Client: What is the starting design, and how does it sit on the target, the crossover junction endodeoxyribonuclease RusA?

Target: MEEIILELPFPPSVNTYWRHVGNKTLISEKGRKYASEVAWLVRRSRRFPANKKAKIVIEVYPPDKRKRDVDNLLKAPLDALVKAGVLVDDGIIDDLHIIRFPSIKGGKLVVYISELKICCSTISNKS

Starting 80-residue minibinder: DEAELERLARRAAERAAREYAGGGMLELEEERPPDFPDDYYIFYFRQRSPDGRLLEVLVVLFPDPEDNTVDIEAFAAPLN

Modelled complex:
Amino acid sequence: MEEIILELPFPPSVNTYWRHVGNKTLISEKGRKYASEVAWLVRRSRRFPANKKAKIVIEVYPPDKRKRDVDNLLKAPLDALVKAGVLVDDGIIDDLHIIRFPSIKGGKLVVYISELKICCSTISNKS
Amino acid sequence: DEAELERLARRAAERAAREYAGGGMLELEEERPPDFPDDYYIFYFRQRSPDGRLLEVLVVLFPDPEDNTVDIEAFAAPLN
Repeated sequence: MEEIILELPFPPSVNTYWRHVGNKTLISEKGRKYASEVAWLVRRSRRFPANKKAKIVIEVYPPDKRKRDVDNLLKAPLDALVKAGVLVDDGIIDDLHIIRFPSIKGGKLVVYISELKICCSTISNKS
Repeated sequence: DEAELERLARRAAERAAREYAGGGMLELEEERPPDFPDDYYIFYFRQRSPDGRLLEVLVVLFPDPEDNTVDIEAFAAPLN
């Protein structure tokens, strides 16, 4: 199937996407704005098949040169894509890459979603 | 209550769409319910104005269980 390519806003970190109130975890104000914007941006996107495994590549273009742990930038976009229906759940992701690129004004993500096709090498012992 | 949330979403969609068409019938095209108890809802509407123009309208609802309120984000744009 053809690759799905999405340009998304630069996400809040996983540490600011949620807020904790008592025993409850609620989406933060930053999280609400992000999730809503993602849902709008992908409203006409193709949806990845629910019965296939996915390879996802995320290119990160930070908004500035502050140091950030790139793995803290994964949860918000993946949750937003699942909620918007682009992915059925994150459990179908078997191959995930995140790559930091140079900063750009405002920041962004570029997300590539493709069917994971594991090339099986046939082991030949014929000599 | 899902019926109340849909009613709120429809009102928000009407407000967002008013800028473009001055009114019209909203049809619910799809609803994406929460995956978790404190998760949010996404509603997709399509509006057909009396003169035949189409709008796409999206509403996202964030229930707040602590104060029994709902935060709402709504978007609208013309379809080609």

Consultant: It lays a four-stranded sheet across the target helix bearing Ser36 and Trp40. Binder Glu56 pairs with target Arg43 and Arg44, while binder Arg32, Pro33, Asp39 and Tyr40 gather around target Lys83. Every structure here, and every verdict on binding, is computed rather than measured.

Client: What does p.Ile42Leu + p.Glu56Arg + p.Pro78Phe + p.Leu79Met do?

Consultant: The modelled interaction gets much weaker. Leu42 reaches more of the target, but Arg56 trades the salt bridges to target Arg43 and Arg44 for a hydrogen bond to Arg43's backbone. A positive charge beside those arginines is a likely cost.

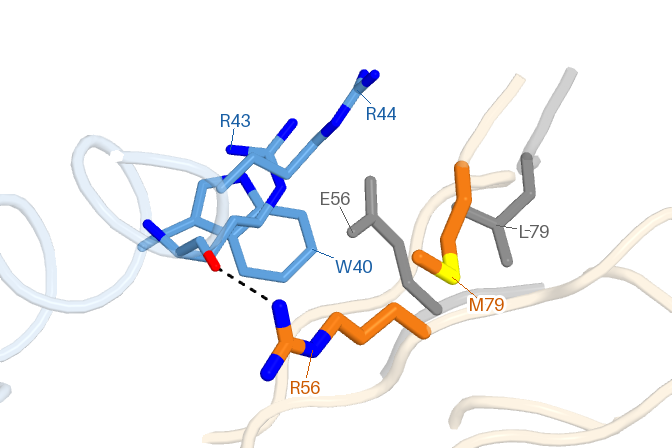
p.Glu56Arg and p.Leu79Met near target Trp40, Arg43 and Arg44, with old side chains gray, new ones orange and target residues blue. Throughout, dashed lines are the polar contacts of just the one model drawn; the description keeps to bonds found in a majority of the models.

Client: And p.Arg32Gln + p.Asp38Ser + p.Phe62Glu + p.Pro78Glu?

Consultant: It ranks far worse. Gln32 gives up the hydrogen bond to target Lys83's backbone, Ser38 leaves target Leu26, and Glu62 loses target Ile27, a greasy neighbor poorly suited to a carboxylate.

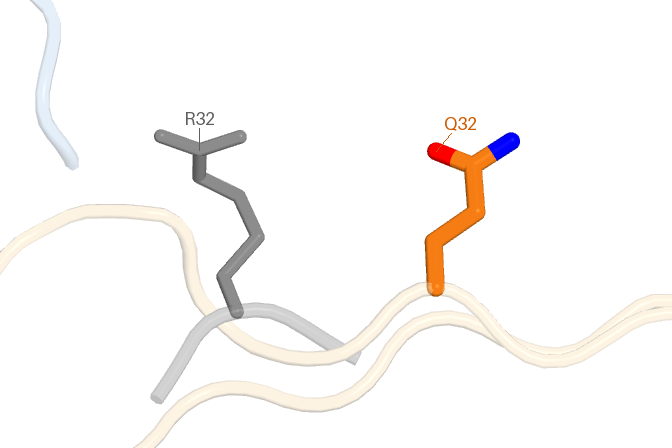
p.Arg32Gln, with the old binder overlaid on the new pose.

Client: What about p.Glu56Met + p.Phe62Leu?

Consultant: The modelled interface deteriorates sharply. The binder shifts, uncharged Met56 cannot form the salt bridges, and Leu62 leaves target Ile27 and Arg32. Either loss could unseat the sheet.

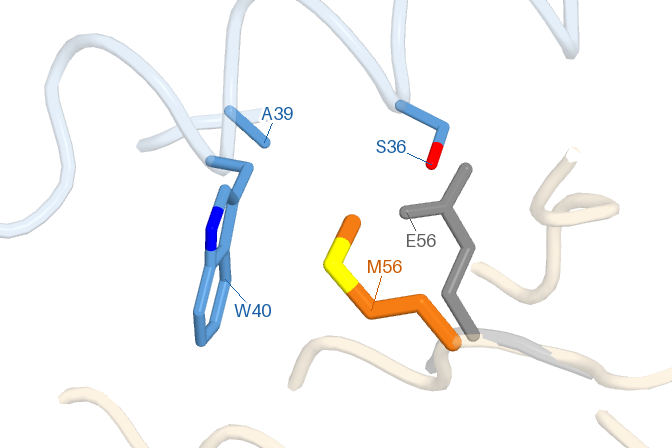
p.Glu56Met with target Ser36, Ala39 and Trp40.

Client: How does p.Leu58Lys + p.Phe62Arg + p.Phe75Trp + p.Ala76Ile fare?

Consultant: It is expected to reduce affinity greatly. No reliable placement emerges, so new contacts are unknown. Plausibly, positive charges are unwelcome where Leu58 covers target Ala39 and Trp40 and where Phe62 meets target Ile27 and Arg32.

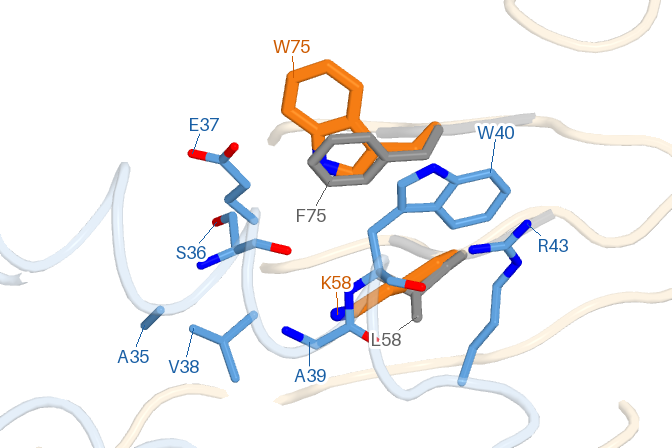
p.Phe75Trp and p.Leu58Lys on the earlier pose, near target Ser36, Ala39 and Trp40.

Client: And p.Val60Gln + p.Phe75Leu?

Consultant: This design ranks much worse. Gln60 gains a hydrogen bond to target Ser36, but Leu75 keeps only target Trp40, losing Ser36. The new bond apparently cannot offset lost packing, here and around target Lys83 and Ala84.

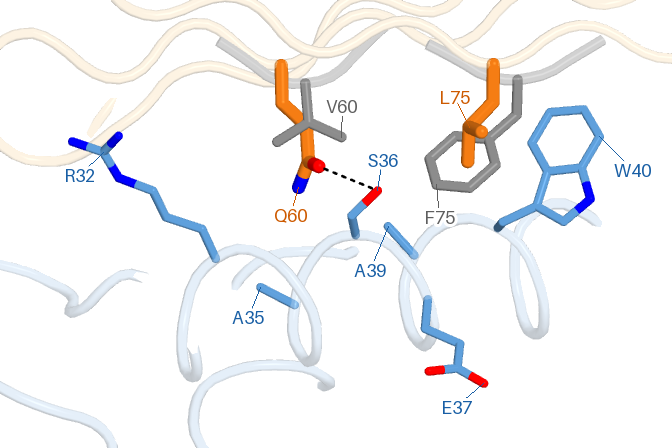
p.Val60Gln and p.Phe75Leu with target Ser36 and Trp40.

Client: What comes of p.Asp39Pro + p.Leu58Arg + p.Glu66Asp + p.Leu79Val?

Consultant: A far weaker modelled interaction. The binder's position is too uncertain to read contacts. Proline removes the charge that pairs with target Lys83, and position 58 again puts a cation at a nonpolar patch; both are suspects.

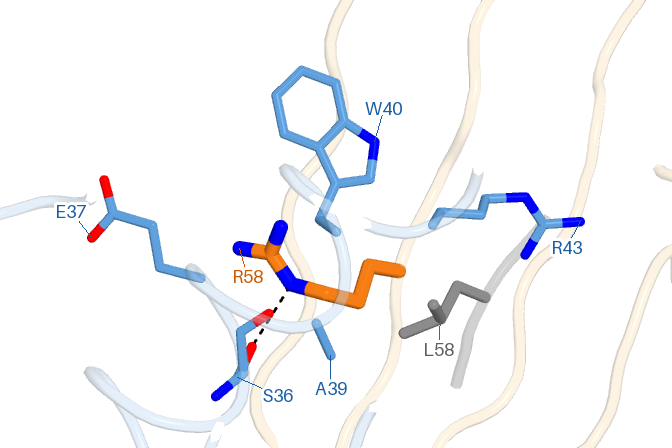
p.Leu58Arg with target Ala39, Trp40 and Arg43.

Client: What about p.Leu58Val + p.Asp71Glu?

Consultant: The modelled interface improves, and this becomes the parent sequence. Val58 keeps target Trp40 and exchanges Ala39 for Arg43. Glu71 still lies against target Arg32, though without the salt bridge. Binder Ile42 now reaches target Ala39 and Ala84, and Phe62 reaches target Ala35. Compact, strand-friendly valine may let the sheet settle closer, but neither mutation is tested alone.

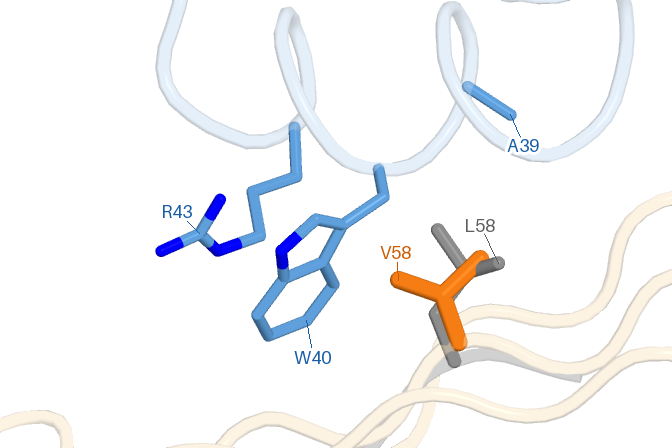
p.Leu58Val with target Ala39, Trp40 and Arg43.

Client: How about p.Asp35Gly + p.Glu56Phe + p.Pro65Leu + p.Phe75Met?

Consultant: Affinity is expected to fall steeply. Met75 preserves the contacts with target Ser36 and Trp40, but Leu65 leaves target Leu26. Phe56 rests against target Arg43 with both salt bridges gone, suggesting that bulk cannot replace charge there.

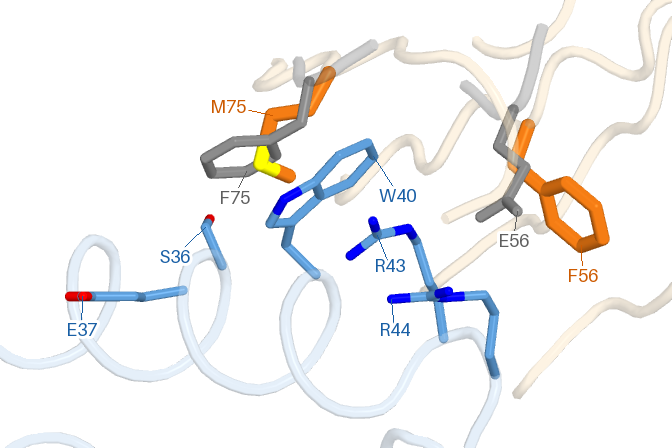
p.Glu56Phe and p.Phe75Met with target Ser36, Trp40, Arg43 and Arg44.

Client: And p.Arg32Tyr + p.Glu71Lys + p.Ala76Lys + p.Leu79Phe?

Consultant: It ranks far below the parent sequence. With no trustworthy pose, explanations are tentative: Tyr32 removes the arginine that bonds to the backbone of target Val82 and Lys83, and Lys71 could repel target Arg32.

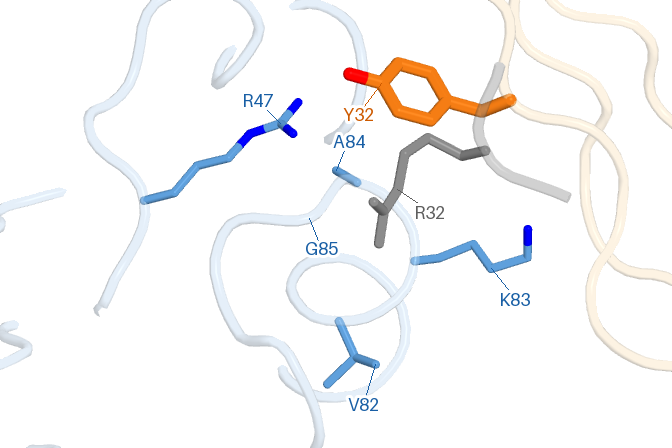
p.Arg32Tyr on the earlier pose, near target Val82, Lys83 and Ala84.

Client: What does p.Tyr40Phe + p.Phe62Arg + p.Ala77Glu + p.Leu79Val give?

Consultant: A badly deteriorated modelled interface. The binder moves, taking Phe40 from target Ile27, Ala35 and Lys83 over to Gly85 and Val88. Arg62 abandons the phenylalanine's site, and Glu77 loses target Trp40. Charges at these formerly nonpolar positions may drive the move.

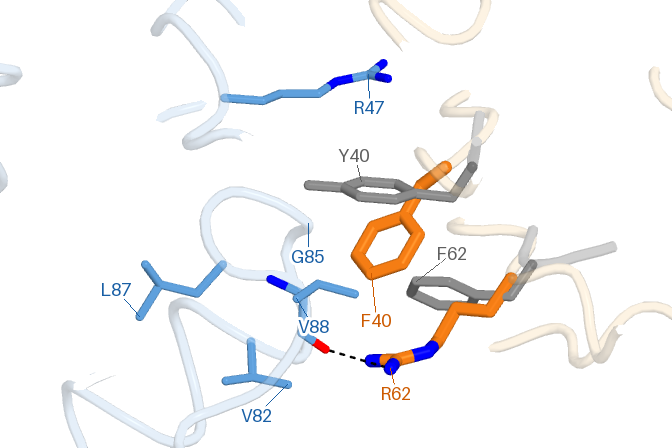
p.Tyr40Phe and p.Phe62Arg with target Arg47, Val82, Gly85 and Val88.

Client: What about p.Phe62Trp + p.Phe75Tyr?

Consultant: The modelled interaction weakens greatly. Yet Trp62 keeps target Ile27, Arg32 and Ala35, and Tyr75 keeps target Ser36 and Trp40. Binder Asp64 loses target Arg19 and Pro65 loses target Leu26, but new polar bonds form elsewhere. The contacts don't explain so large a drop.

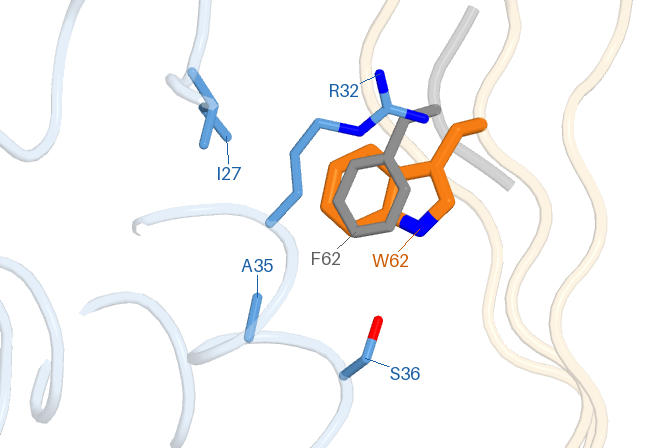
p.Phe62Trp with target Ile27, Arg32, Ala35 and Ser36.

Client: And p.Glu30Gln + p.Glu66Lys + p.Phe75Ala + p.Ala77Val?

Consultant: That is expected to reduce affinity markedly. Neutral Gln30 loses the salt bridge to target Arg47, and Lys66 only grazes target Val21. Ala75 and Val77 both touch target Trp40, but without its ring, position 75 no longer reaches target Ser36.

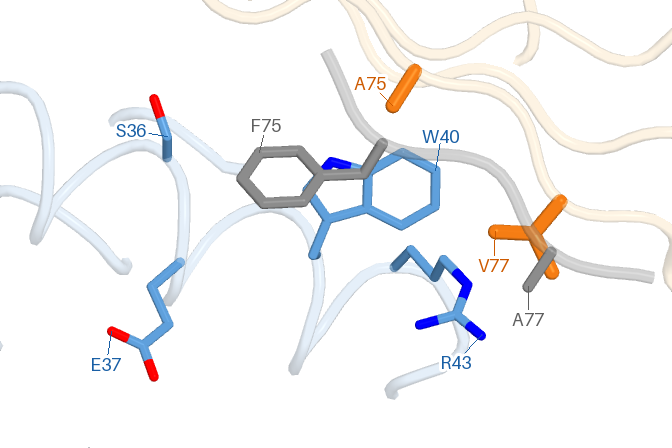
p.Phe75Ala and p.Ala77Val with target Ser36 and Trp40.

Client: How does p.Asp39Glu + p.Val58Ile + p.Val60Ala + p.Asp64Glu do?

Consultant: It ranks much worse. Ile58 and Glu64 keep their predecessors' partners, while Ala60 hardly reaches target Ser36. Binder Ile42 loses target Ala84 and Phe62 loses target Ala35, so even conservative swaps seem able to loosen the fit.

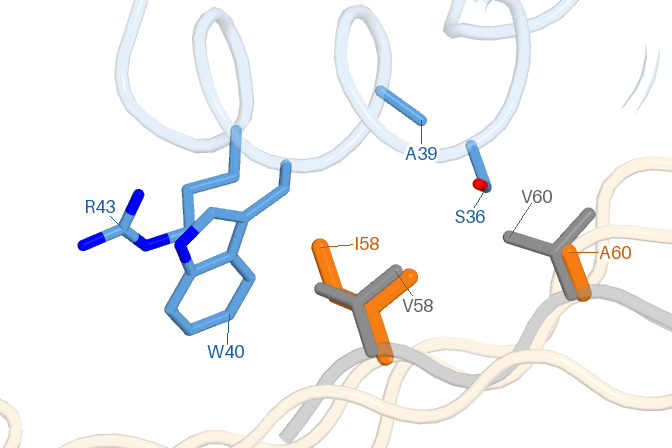
p.Val58Ile and p.Val60Ala with target Ser36, Trp40 and Arg43.

Client: What about p.Glu56Asp + p.Phe62Trp + p.Asn68Gly + p.Glu73His?

Consultant: The modelled interaction gets stronger, making this the parent sequence. Asp56 keeps both salt bridges and adds packing with target Trp40 and Arg43. Trp62 retains the phenylalanine's contacts and hydrogen-bonds to target Ser36. His73 gives up a salt bridge to target Lys33 but also bonds to Ser36 and touches target Arg32, which regains its salt bridge with binder Glu71. Gly68 stays off the target. Trp62 also appears in a much poorer design, so its value may depend on its neighbors.

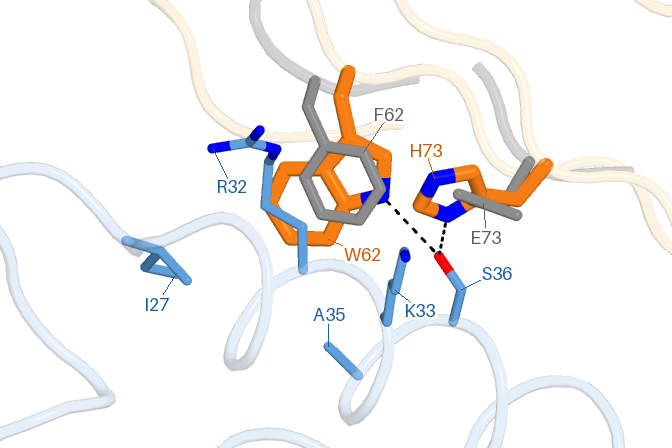
p.Phe62Trp and p.Glu73His with target Ile27, Arg32, Lys33 and Ser36.

Client: And p.Gly23Ala + p.Phe75Tyr?

Consultant: The ranking is essentially unchanged, and the parent sequence stays. Ala23 makes no lasting target contact. Tyr75 holds target Ser36 and Trp40, swapping packing against target Glu37 for a hydrogen bond to its backbone. Either ring seems acceptable in this background.

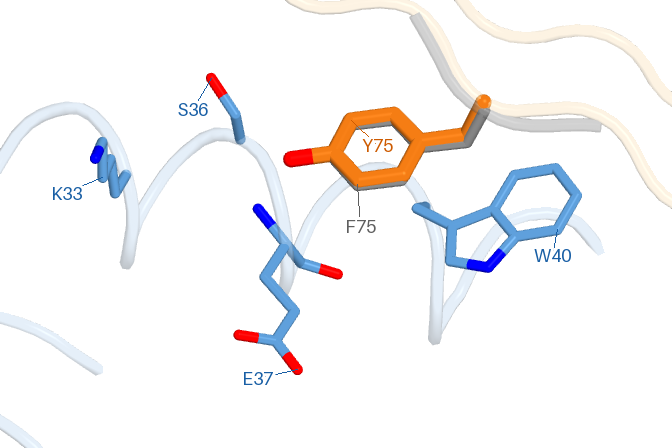
p.Phe75Tyr with target Ser36, Glu37 and Trp40.

Client: What does p.Arg32Lys + p.Val58Leu + p.Phe75Leu + p.Leu79Phe do?

Consultant: The modelled interface deteriorates. Lys32 stays beside target Lys83 but loses the hydrogen bond to its backbone, and binder Pro33 loses its bond to that residue too. Leu58 trades target Arg43 for Ala39, and Leu75 lets go of target Ser36 and Glu37. These losses may add up.

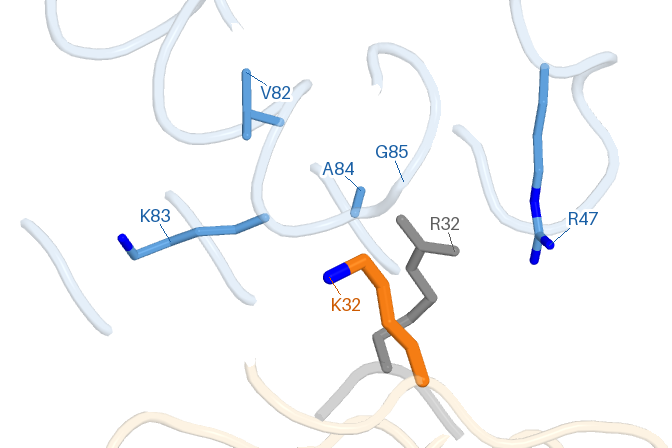
p.Arg32Lys with target Arg47, Lys83, Ala84 and Gly85.

Client: Which design is best overall?

Consultant: The one carrying p.Glu56Asp + p.Leu58Val + p.Phe62Trp + p.Asn68Gly + p.Asp71Glu + p.Glu73His. It ranks far better than the start, with a confidently predicted interface.

Final sequence: DEAELERLARRAAERAAREYAGGGMLELEEERPPDFPDDYYIFYFRQRSPDGRLLDVVVVLWPDPEDGTVEIHAFAAPLN

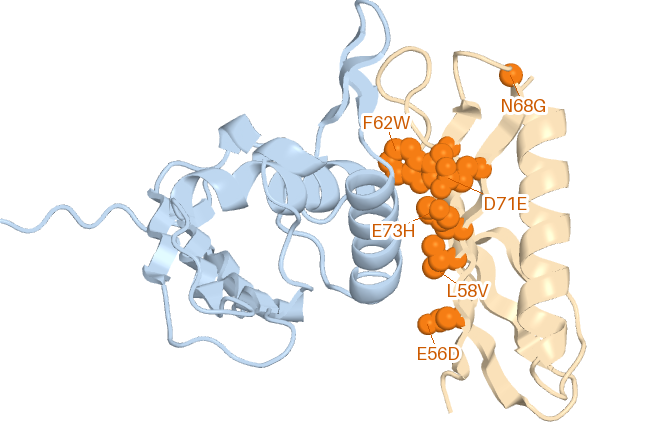
The final complex, target pale blue and binder pale orange, with side chains that differ from the start as orange spheres.

Client: So what does this target want from a binder?

Consultant: The predictions favor a snug sheet over the target's Ser36 and Trp40 helix, edged with acids. On the binder, that means valines at 58 and 60, aromatics at 62 and 75, and a small residue at 77, with Trp62 and His73 together bonding to target Ser36. Acids at 56, 30 and 71 meet target Arg43 and Arg44, Arg47, and Arg32, respectively. Binder Arg32, Pro33, Asp39, Tyr40 and Ile42 hold the region around target Lys83.

They disfavor losing the acid at 56, charges at 58 or 62, nonaromatic residues at 75, and replacing binder Arg32. Because these mutations come in groups, each preference remains an inference.